The starting design was a helical minibinder of 79 residues, modeled against a solute-binding protein family 3/N-terminal domain-containing protein from Cytophagales.

Target sequence: MAHKIRLLLFLLLPLWGLSSCDKIPKDPEDSLEKVSGGTLDVGYSENPPWVVKGAQEPTGLEPEMIKAFAKTIKAKVQWHPGTEQQLLEALEKKELHLVVAGLTDDSPWKSKISFTRPYLTLEKKKHVFGVIMGENALVLELEKFLHKKEEELKKERP

Starting binder sequence: GLPPPEQKREARRIRRRFRRRALAAGLPEGADFVVGFTFHEGQIAVDEGASDEELAARVALAERILNMFIEQERRRRGQ

In silico complex, binder last:
């Protein structure tokens, strides 16, 4: 009995599960590494209540989320105002790291920039952030932050 | 100002009050998510040494943002 169980576990070796490939793509621009402890350049366009224009910095749901994220990677946020089109063009040219504008996943820009997974669905619209195309580590770190916050908020429900 | 542990407890009380308001206003299931990020209790509570003025400013901002979402939802249902 005990000998047969140990042989079964040995034959079901986790080594087969540990043979996972090292081919996972690396972030070629290292944007997350560069902004961590550095400057995160974030474009914003007014779209209440998502983004509310302020005297020096935007307020609203999305700027607060990005400020919270920036703290977790020890980044200083530099804010850049503009129209949605100007900001998405700047993101495509890699002049910004992120854009907040109340964006939804049905935007025509999805072939030129990366969108995060939706962080919220409200009124049947799926809200996302715009990120530099191909900077997977930055996108994943932001998505990981948002997911952790979602899980924390679920645990605080009555 | 309040010591950090009392600030944390006060922040939790305020967040629960906002959550009750959001639910009473009929916000969708994402109301906890919106309230949580609007108030972002974890960030306010982890900002050790936050002055009473800083806490009050964050609460006021969270209240304005929450009120805008509540009003937007009210208009959607009333139209």
């Amino acid at each position: 009995m005990a000998h047969k169980i140990r042989l079964l576990l040995f034959l079901l070796l986790p080594l087969w599960g540990l043979s996972s490939c090292d081919k996972i793509p690396k972030d070629p621009e290292d944007s997350l590494e560069k902004v961590s402890g550095g400057t995160l350049d974030v474009g914003y366009s007014e779209n209440p209540p998502w983004v509310v224009k302020g005297a020096q910095e935007p307020t609203g749901l999305e700027p607060e989320m990005i400020k919270a994220f920036a703290k977790t990677i020890k980044a200083k946020v530099q804010w850049h105002p503009g129209t949605e089109q100007q900001l998405l063009e700047a993101l495509e040219k890699k002049e910004l790291h992120l854009v907040v504008a109340g964006l939804t996943d049905d935007s025509p820009w999805k072939s030129k920039i990366s969108f995060t997974r939706p962080y919220l669905t409200l009124e049947k619209k799926k809200h996302v952030f715009g990120v530099i195309m191909g900077e997977n580590a930055l996108v994943l770190e932001l998505e990981k932050f948002l997911h952790k916050k979602e899980e924390e908020l679920k645990k605080e429900r009555p | 100002g309040l010591p950090p542990p009392e600030q944390k407890r006060e922040a939790r009380r305020i967040r629960r009050r906002f959550r009750r308001r959001a639910l009473a206003a009929g916000l969708p299931e994402g109301a906890d998510f919106v309230v949580g990020f609007t108030f972002h209790e974890g960030q306010i509570a982890v900002d050790e040494g936050a002055s009473d003025e800083e806490l009050a400013a964050r609460v006021a901002l969270a209240e304005r943002i929450l009120n805008m979402f509540i009003e937007q939802e009210r208009r959607r249902r009333g139209q």

The structures and outcomes described here were computed with a structural model, so they are plausible predictions that no measurement has verified.

The binder sat on the target mainly through its second and third helices. From helix 2, Phe33 lay against target Tyr119, Leu120, Glu150 and Leu153, and Phe37 against target Met65, Phe145 and Lys149. Along helix 3, binder Leu61, Ile65, Met68 and Phe69 covered a surface that included the target's Pro49, Trp50 and Val52 and the stretch from Thr59 to Glu64. Charged groups bordered this largely nonpolar center: binder Arg15 and Asp32 paired with target Glu156 and Arg157, respectively, while binder Glu73 and Arg76 lay near target Glu123. This design was the first baseline, the best design so far against which a substitution was judged.

The first step was R76L, and the predicted verdict was an equivalent binder. Arg76, near the end of helix 3, had rested against Glu123 in a target loop, whereas the shorter leucine only grazed it. Elsewhere, binder His40 came into contact with target Glu152. A positive charge at this edge seemed dispensable, but removing it brought no advantage, and the baseline kept arginine.

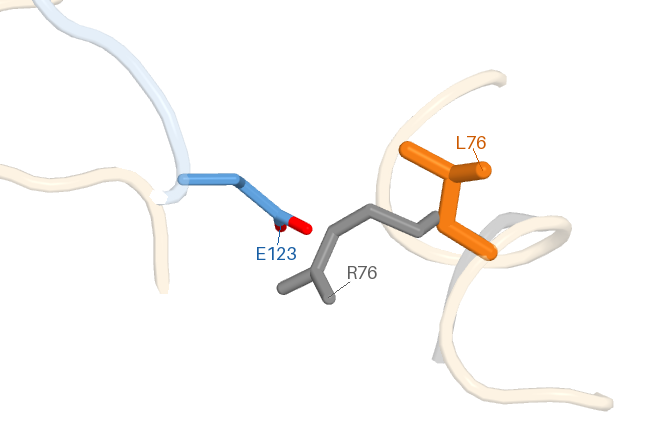
R76L beside target Glu123, with the old binder laid onto the new pose and the old side chain in gray, the new one in orange and the target residue in blue. Each close-up shows one of several predicted models, with close polar atoms joined by dashes; only those that persist from model to model count as bonds in the text.

Q43L gave a binder that was likely on par with the baseline. Gln43 in helix 2 had no steady partner, and leucine reached target Gly60. The pose shifted as well: binder Phe33 gained target Leu146 and Lys149, and binder Leu61 exchanged target Glu64 for Val52, while binder Pro28 left target Leu122 and binder Arg19 moved away from target Arg157. Gains and losses apparently canceled, and the substitution was not retained.

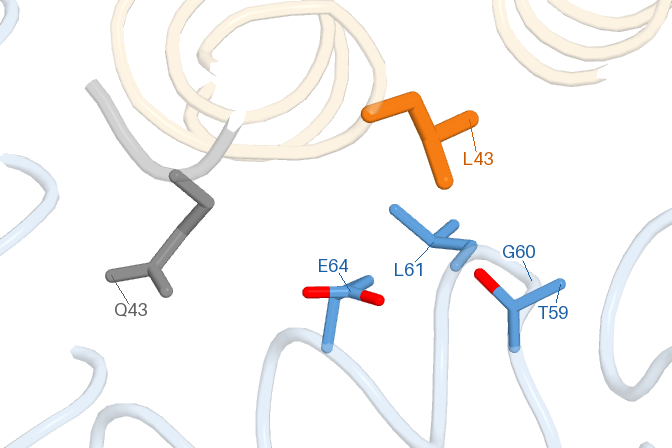
Q43L with target Thr59, Gly60, Leu61 and Glu64, the old binder superimposed on the new pose.

According to the model, D32S probably left recognition of the target intact. Asp32 in helix 2 had formed a salt bridge with target Arg157, and serine made no lasting contact in its place. Binder Arg19 also ceased to lie near that same arginine. Relief of this repulsion may have offset the lost ion pair, or a bridge to the target's terminal loop may have been worth little. The baseline was unchanged.

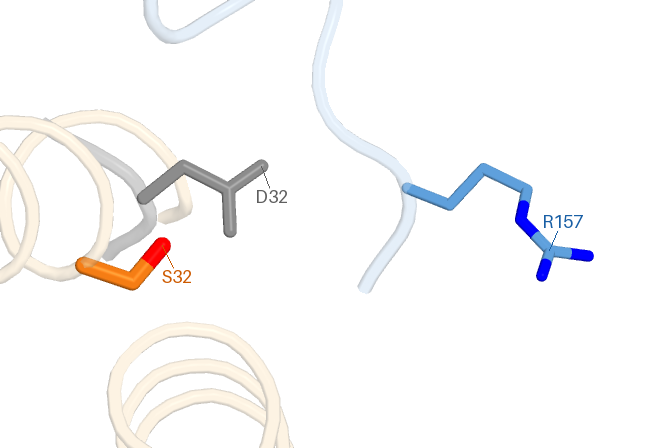
D32S shown with target Arg157.

When G36P was modeled, the complex was greatly destabilized. Gly36 lay within helix 2, just brushing target Leu153, and the proline variant could not be placed on the target with confidence. Proline lacks the amide hydrogen needed for a helical hydrogen bond and crowds the preceding turn. Here it probably distorted the segment that presented binder Phe33 and Phe37, and glycine stayed.

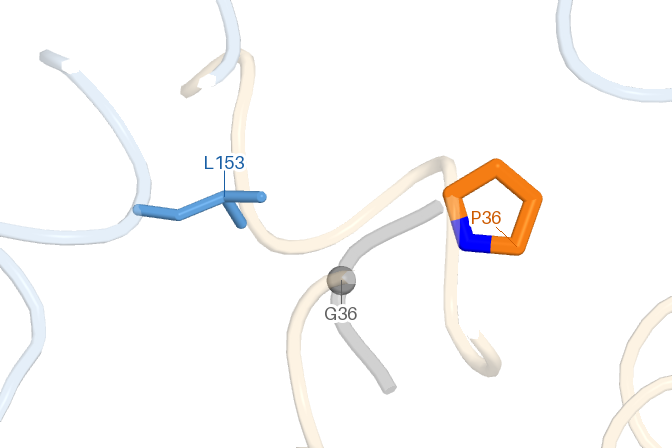
G36P near target Leu153, with the variant laid onto the earlier design's pose.

The predicted binding outlook for F69Y was negative. Phe69 in helix 3 had nestled among target Pro49, Trp50, Leu61 and Leu122, but with tyrosine no reliable pose emerged. The only addition was a hydroxyl at the tip of the ring, which suggested that this nonpolar site lacked either room for it or a hydrogen-bond partner to replace the water it would shed. The substitution was set aside.

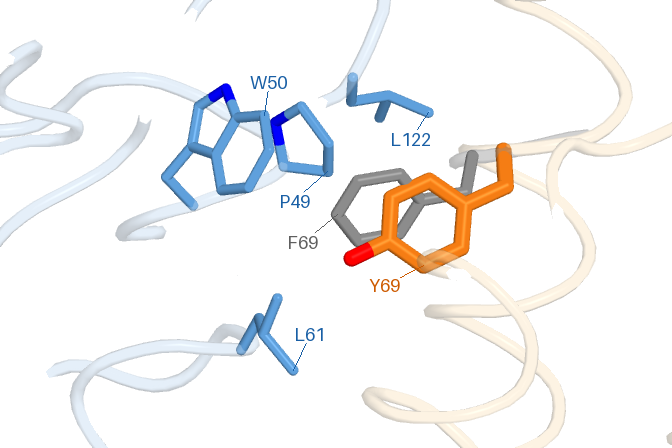
F69Y among target Pro49, Trp50, Leu61 and Leu122, with the variant laid onto the earlier design's pose.

Following E73H, the binder was expected to hold the target more tightly. Glu73, one turn beyond Phe69 on helix 3, had placed its negative charge close to that of target Glu123. Histidine formed a hydrogen bond to that glutamate instead. Turning a repulsion into an attraction plausibly outweighed the loss of contact between binder Arg19 and target Pro158, and the E73H variant became the baseline.

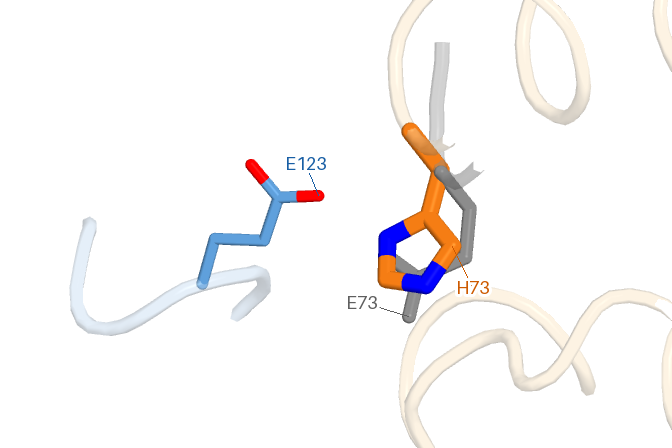
E73H shown with target Glu123.

F69Y was then tried with His73 in place, and the computed verdict was a severely impaired binder. The phenylalanine's packing against target Pro49, Trp50, Leu61 and Leu122 again gave way to a complex with no dependable arrangement. The hydrogen bond one turn away evidently did nothing to accommodate the hydroxyl, so Phe69 remained.

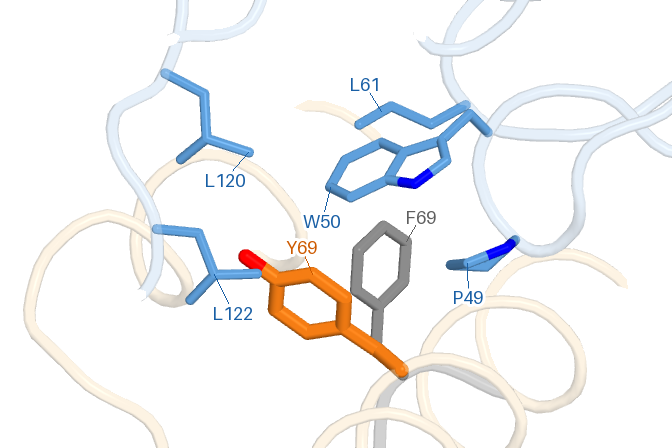
F69Y with target Pro49, Trp50, Leu61, Leu120 and Leu122.

V46I produced what was likely a far better binder than the baseline. Neither valine nor isoleucine at this helix 2 position touched the target steadily, and the only gain was the return of binder Arg19 to target Pro158. The contacts did not explain so large an effect. Isoleucine is slightly larger and better suited to a helix, so it may have steadied the binder's own fold. V46I was carried forward with E73H.

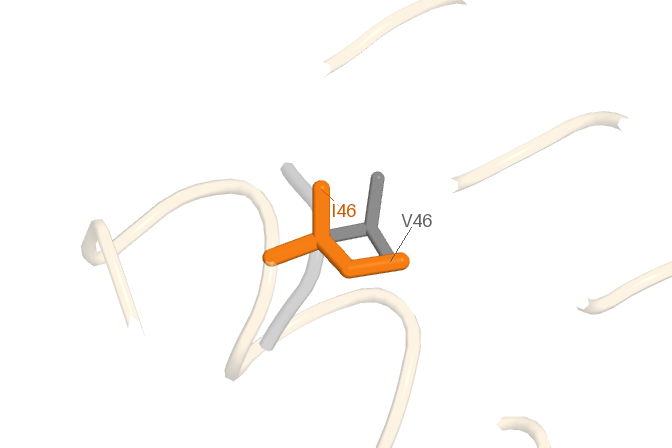
V46I in the binder, with no target residue close enough to be drawn.

In the model, I65S probably impaired recognition of the target by a wide margin. Ile65 in helix 3 had packed against target Gly60 and Leu61, while serine merely skimmed target Pro49 and Gly60. A glycine leaves its backbone open to a bulky side chain from a partner, and a small polar residue presumably left that patch uncovered. Added packing of binder His73 on target Glu123 did not compensate, and isoleucine was kept.

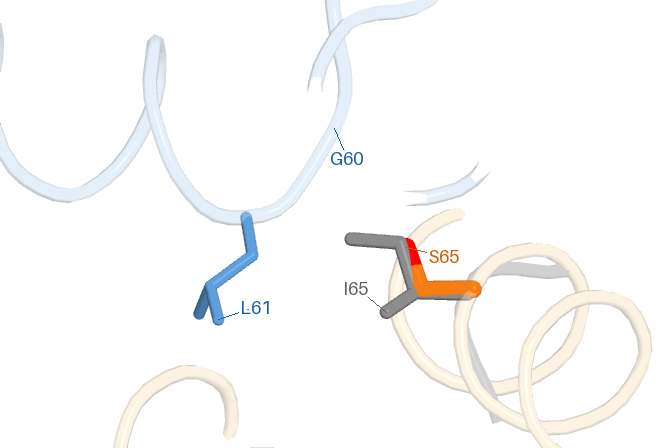
I65S beside target Gly60 and Leu61.

Modeling H73A yielded a less stable complex. Alanine could not reproduce the histidine's hydrogen bond to target Glu123 and found no other steady contact. In helix 1, Arg15 also lost its salt bridge to target Glu156, and Arg19 its contact with target Pro158. Since alanine was just as free of the original charge repulsion, the comparison suggested that histidine contributed something of its own. His73 stayed in the baseline.

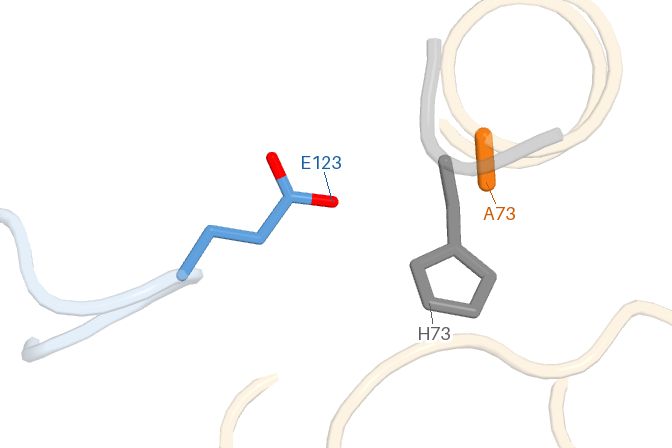
H73A shown with target Glu123.

For P28K, the predicted outlook was strongly negative. Pro28, at the start of helix 2, had leaned on target Leu122 and Glu123, and the lysine variant had no well-defined position on the target. Proline often suits the beginning of a helix, where its missing amide hydrogen costs little and its ring restrains the backbone. A flexible, charged side chain may have sacrificed both that restraint and the compact contact. Proline was retained.

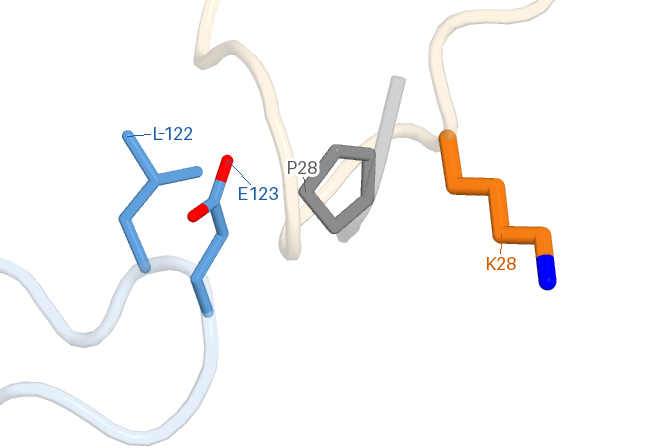
P28K beside target Leu122 and Glu123.

After I65V, the binder was predicted to bind much less tightly. The packing of Ile65 on target Gly60 and Leu61 dwindled to glancing contact with target Pro49 and Leu61, and binder Phe69 also lost its hold on that leucine. Binder Val34 reached target Leu61 and binder Arg58 paired with target Glu64, but these gains did not rescue the variant, which was dropped. Taken with the serine result, this implied that position 65 needed the reach of isoleucine, since even a similar side chain one carbon shorter fell well short.

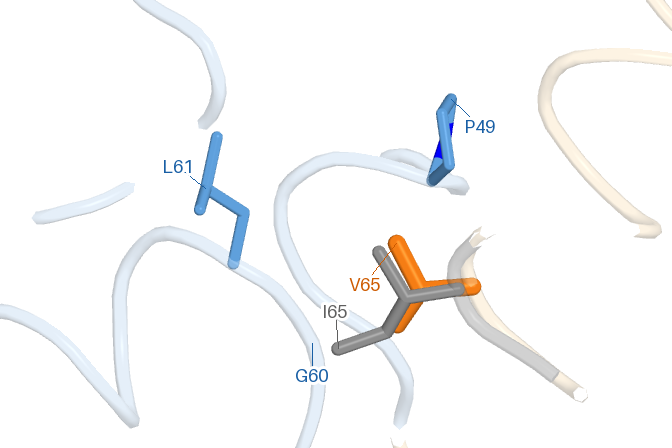
I65V with target Pro49, Gly60 and Leu61.

The next step, L61M in the binder, drew a predicted verdict of impaired binding. Both leucine and methionine at this helix 3 position lay against target Glu64, so the contacts offered no explanation. The unbranched methionine may have cost more to hold still without covering any additional surface. The baseline kept leucine.

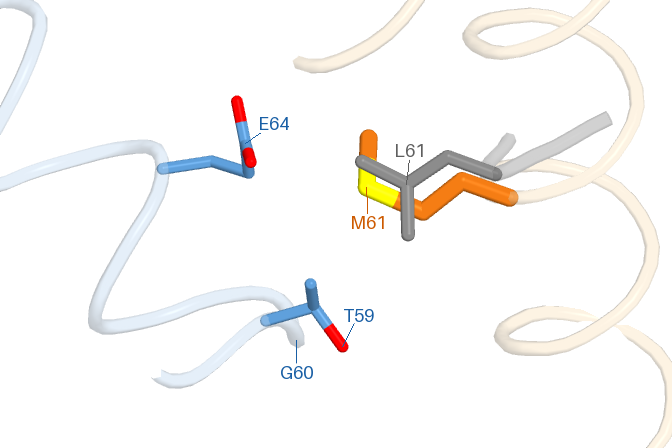
L61M in the binder, beside target Thr59, Gly60 and Glu64.

With F69I, the design was likely a far poorer binder than the baseline. Isoleucine kept target Pro49 but no longer reached Trp50, Leu61 or Leu122. Contacts along helix 2 changed too: Phe33 traded target Tyr119 for Glu150, His40 left target Lys149, Glu29 paired with target Arg157, and Val34 met target Leu61. A short, branched side chain apparently could not span the site as the flat ring had, and it was not adopted.

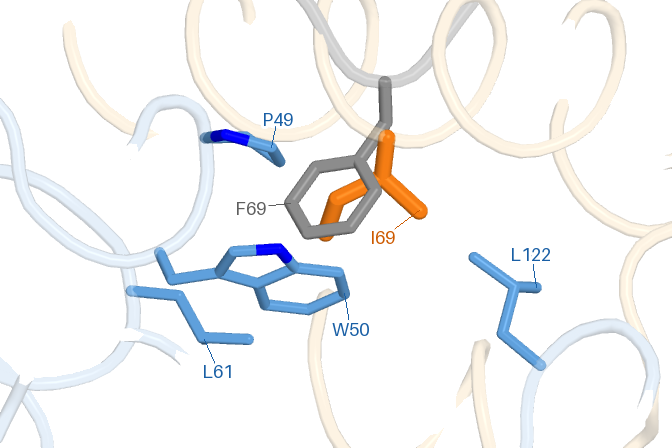
F69I among target Pro49, Trp50, Leu61 and Leu122.

The model indicated that F69W probably weakened recognition severely. Tryptophan preserved contact with target Pro49 and Leu122 but lost Trp50 and Leu61. Binder Val34 picked up target Leu61, while binder Arg19 parted from target Pro158. The larger ring system presumably could not seat itself as phenylalanine did. With tyrosine and isoleucine also disfavored, the site appeared to select for shape as well as nonpolar character, and Phe69 was kept.

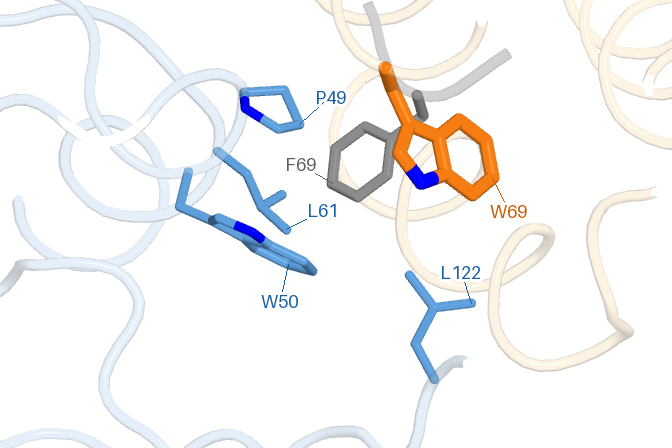
F69W among target Pro49, Trp50, Leu61 and Leu122.

When E41R was introduced, the modeled complex was strongly destabilized. Glu41 in helix 2 had touched target Ala68 and formed a salt bridge with target Lys149. Arginine kept the alanine contact but turned to target Glu64, packing and pairing with it. Binder Phe37 gained target Phe145, and binder Arg19 lost target Pro158. The salt bridges were evidently not interchangeable, perhaps because the reversal left target Lys149 without its countercharge beside the nonpolar center. Glutamate remained.

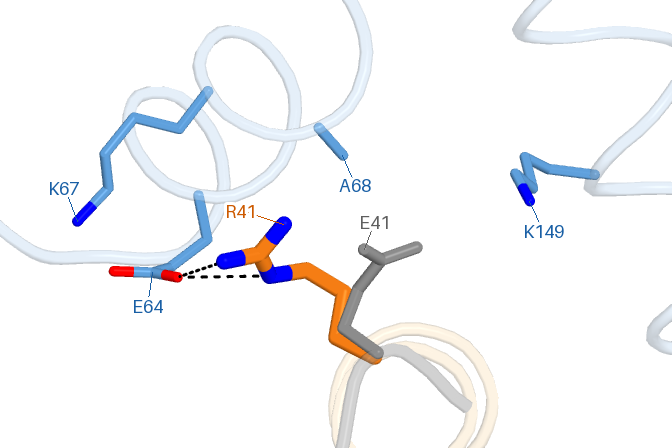
E41R with target Glu64, Lys67, Ala68 and Lys149.

The computed binding outlook for G30V was strongly positive. Gly30, early in helix 2, had made only faint contact with the target strand at Leu120, Thr121 and Leu122. Valine packed directly on Leu122. Binder Glu29 also settled against that leucine as binder Pro28 left it, and binder Val34 met target Leu61. The added side chain probably filled a gap over a nonpolar surface, and replacing glycine may also have stiffened the helix. G30V joined V46I and E73H in the baseline.

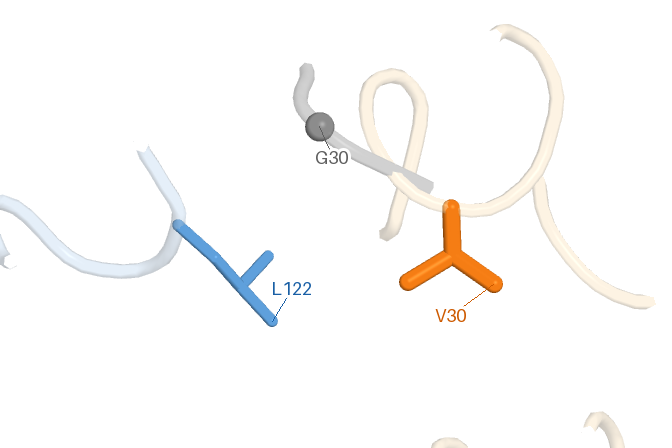
G30V beside target Leu122, with the old binder laid onto the new pose.

Following F33Y, the binder was expected to bind about as tightly as the baseline. Either ring at this helix 2 position lay against target Met65, Tyr119, Leu120 and Leu153. In contrast to position 69, this site seemed to have space for a hydroxyl, although no new hydrogen bond to the target appeared. Phenylalanine was left in place.

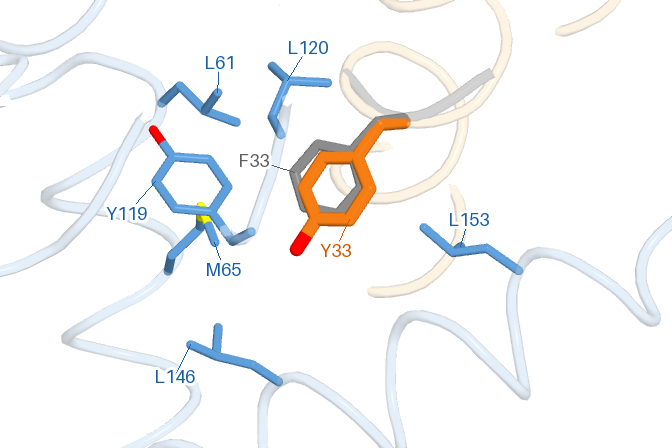
F33Y among target Leu61, Met65, Tyr119, Leu120, Leu146 and Leu153.

For R76Y, the predicted verdict was an equivalent binder. In this baseline Arg76 formed a salt bridge with target Glu123, and tyrosine replaced it with packing against the same residue. Like the earlier leucine, it suggested that the end of helix 3 tolerated quite different side chains. The substitution was not carried forward.

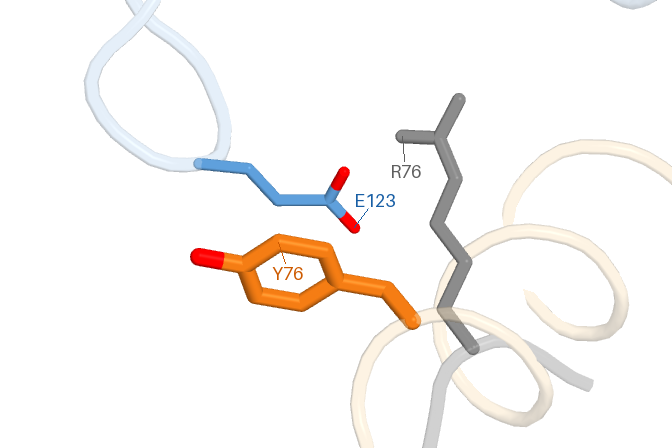
R76Y shown with target Glu123.

The best design of the series was G30V+V46I+E73H, which had a confidently modeled interface and was predicted to bind far better than the start.

Final binder sequence: GLPPPEQKREARRIRRRFRRRALAAGLPEVADFVVGFTFHEGQIAIDEGASDEELAARVALAERILNMFIEQHRRRRGQ

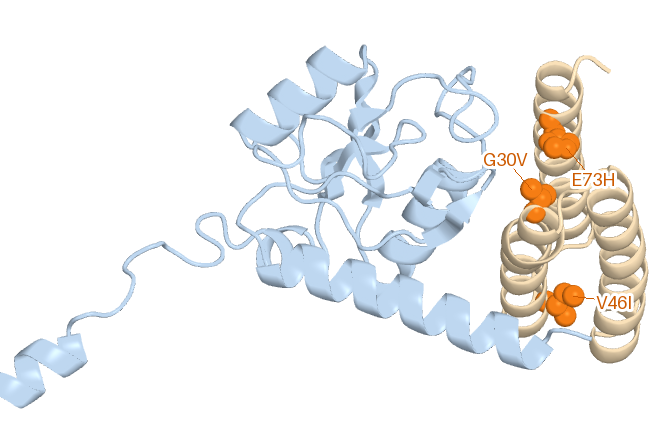
The whole final complex, with the target in pale blue, the binder in pale orange and the side chains that differ from the start as orange spheres.

Overall, the predictions favored a binder that covered the target's nonpolar surface with closely fitted side chains. On helix 3, that meant phenylalanine at 69 against target Pro49, Trp50, Leu61 and Leu122, isoleucine at 65 over target Gly60 and Leu61, and leucine in preference to methionine at binder position 61. On helix 2, it meant valine at 30 against target Leu122 and either phenylalanine or tyrosine at 33. Isoleucine was strongly preferred to valine at 46, although it made no steady target contact. Binder Val34, Phe37 and Met68 completed the packing but were never varied.

Around that center, the predictions favored an acidic side chain at binder position 41 for target Lys149, and histidine at 73 as a hydrogen-bond partner for target Glu123. In the final model, binder His40 also hydrogen-bonded to target Glu152 and Glu156, and binder Glu48 paired with target Lys71, though neither position was tested. Binder positions 32, 43 and 76 tolerated the substitutions tried. The changes to avoid, by these predictions, were proline within helix 2 at 36, lysine in place of the proline at 28, a charge reversal at 41, an acid at 73, a shorter side chain at 65, and a larger, smaller or more polar replacement for Phe69.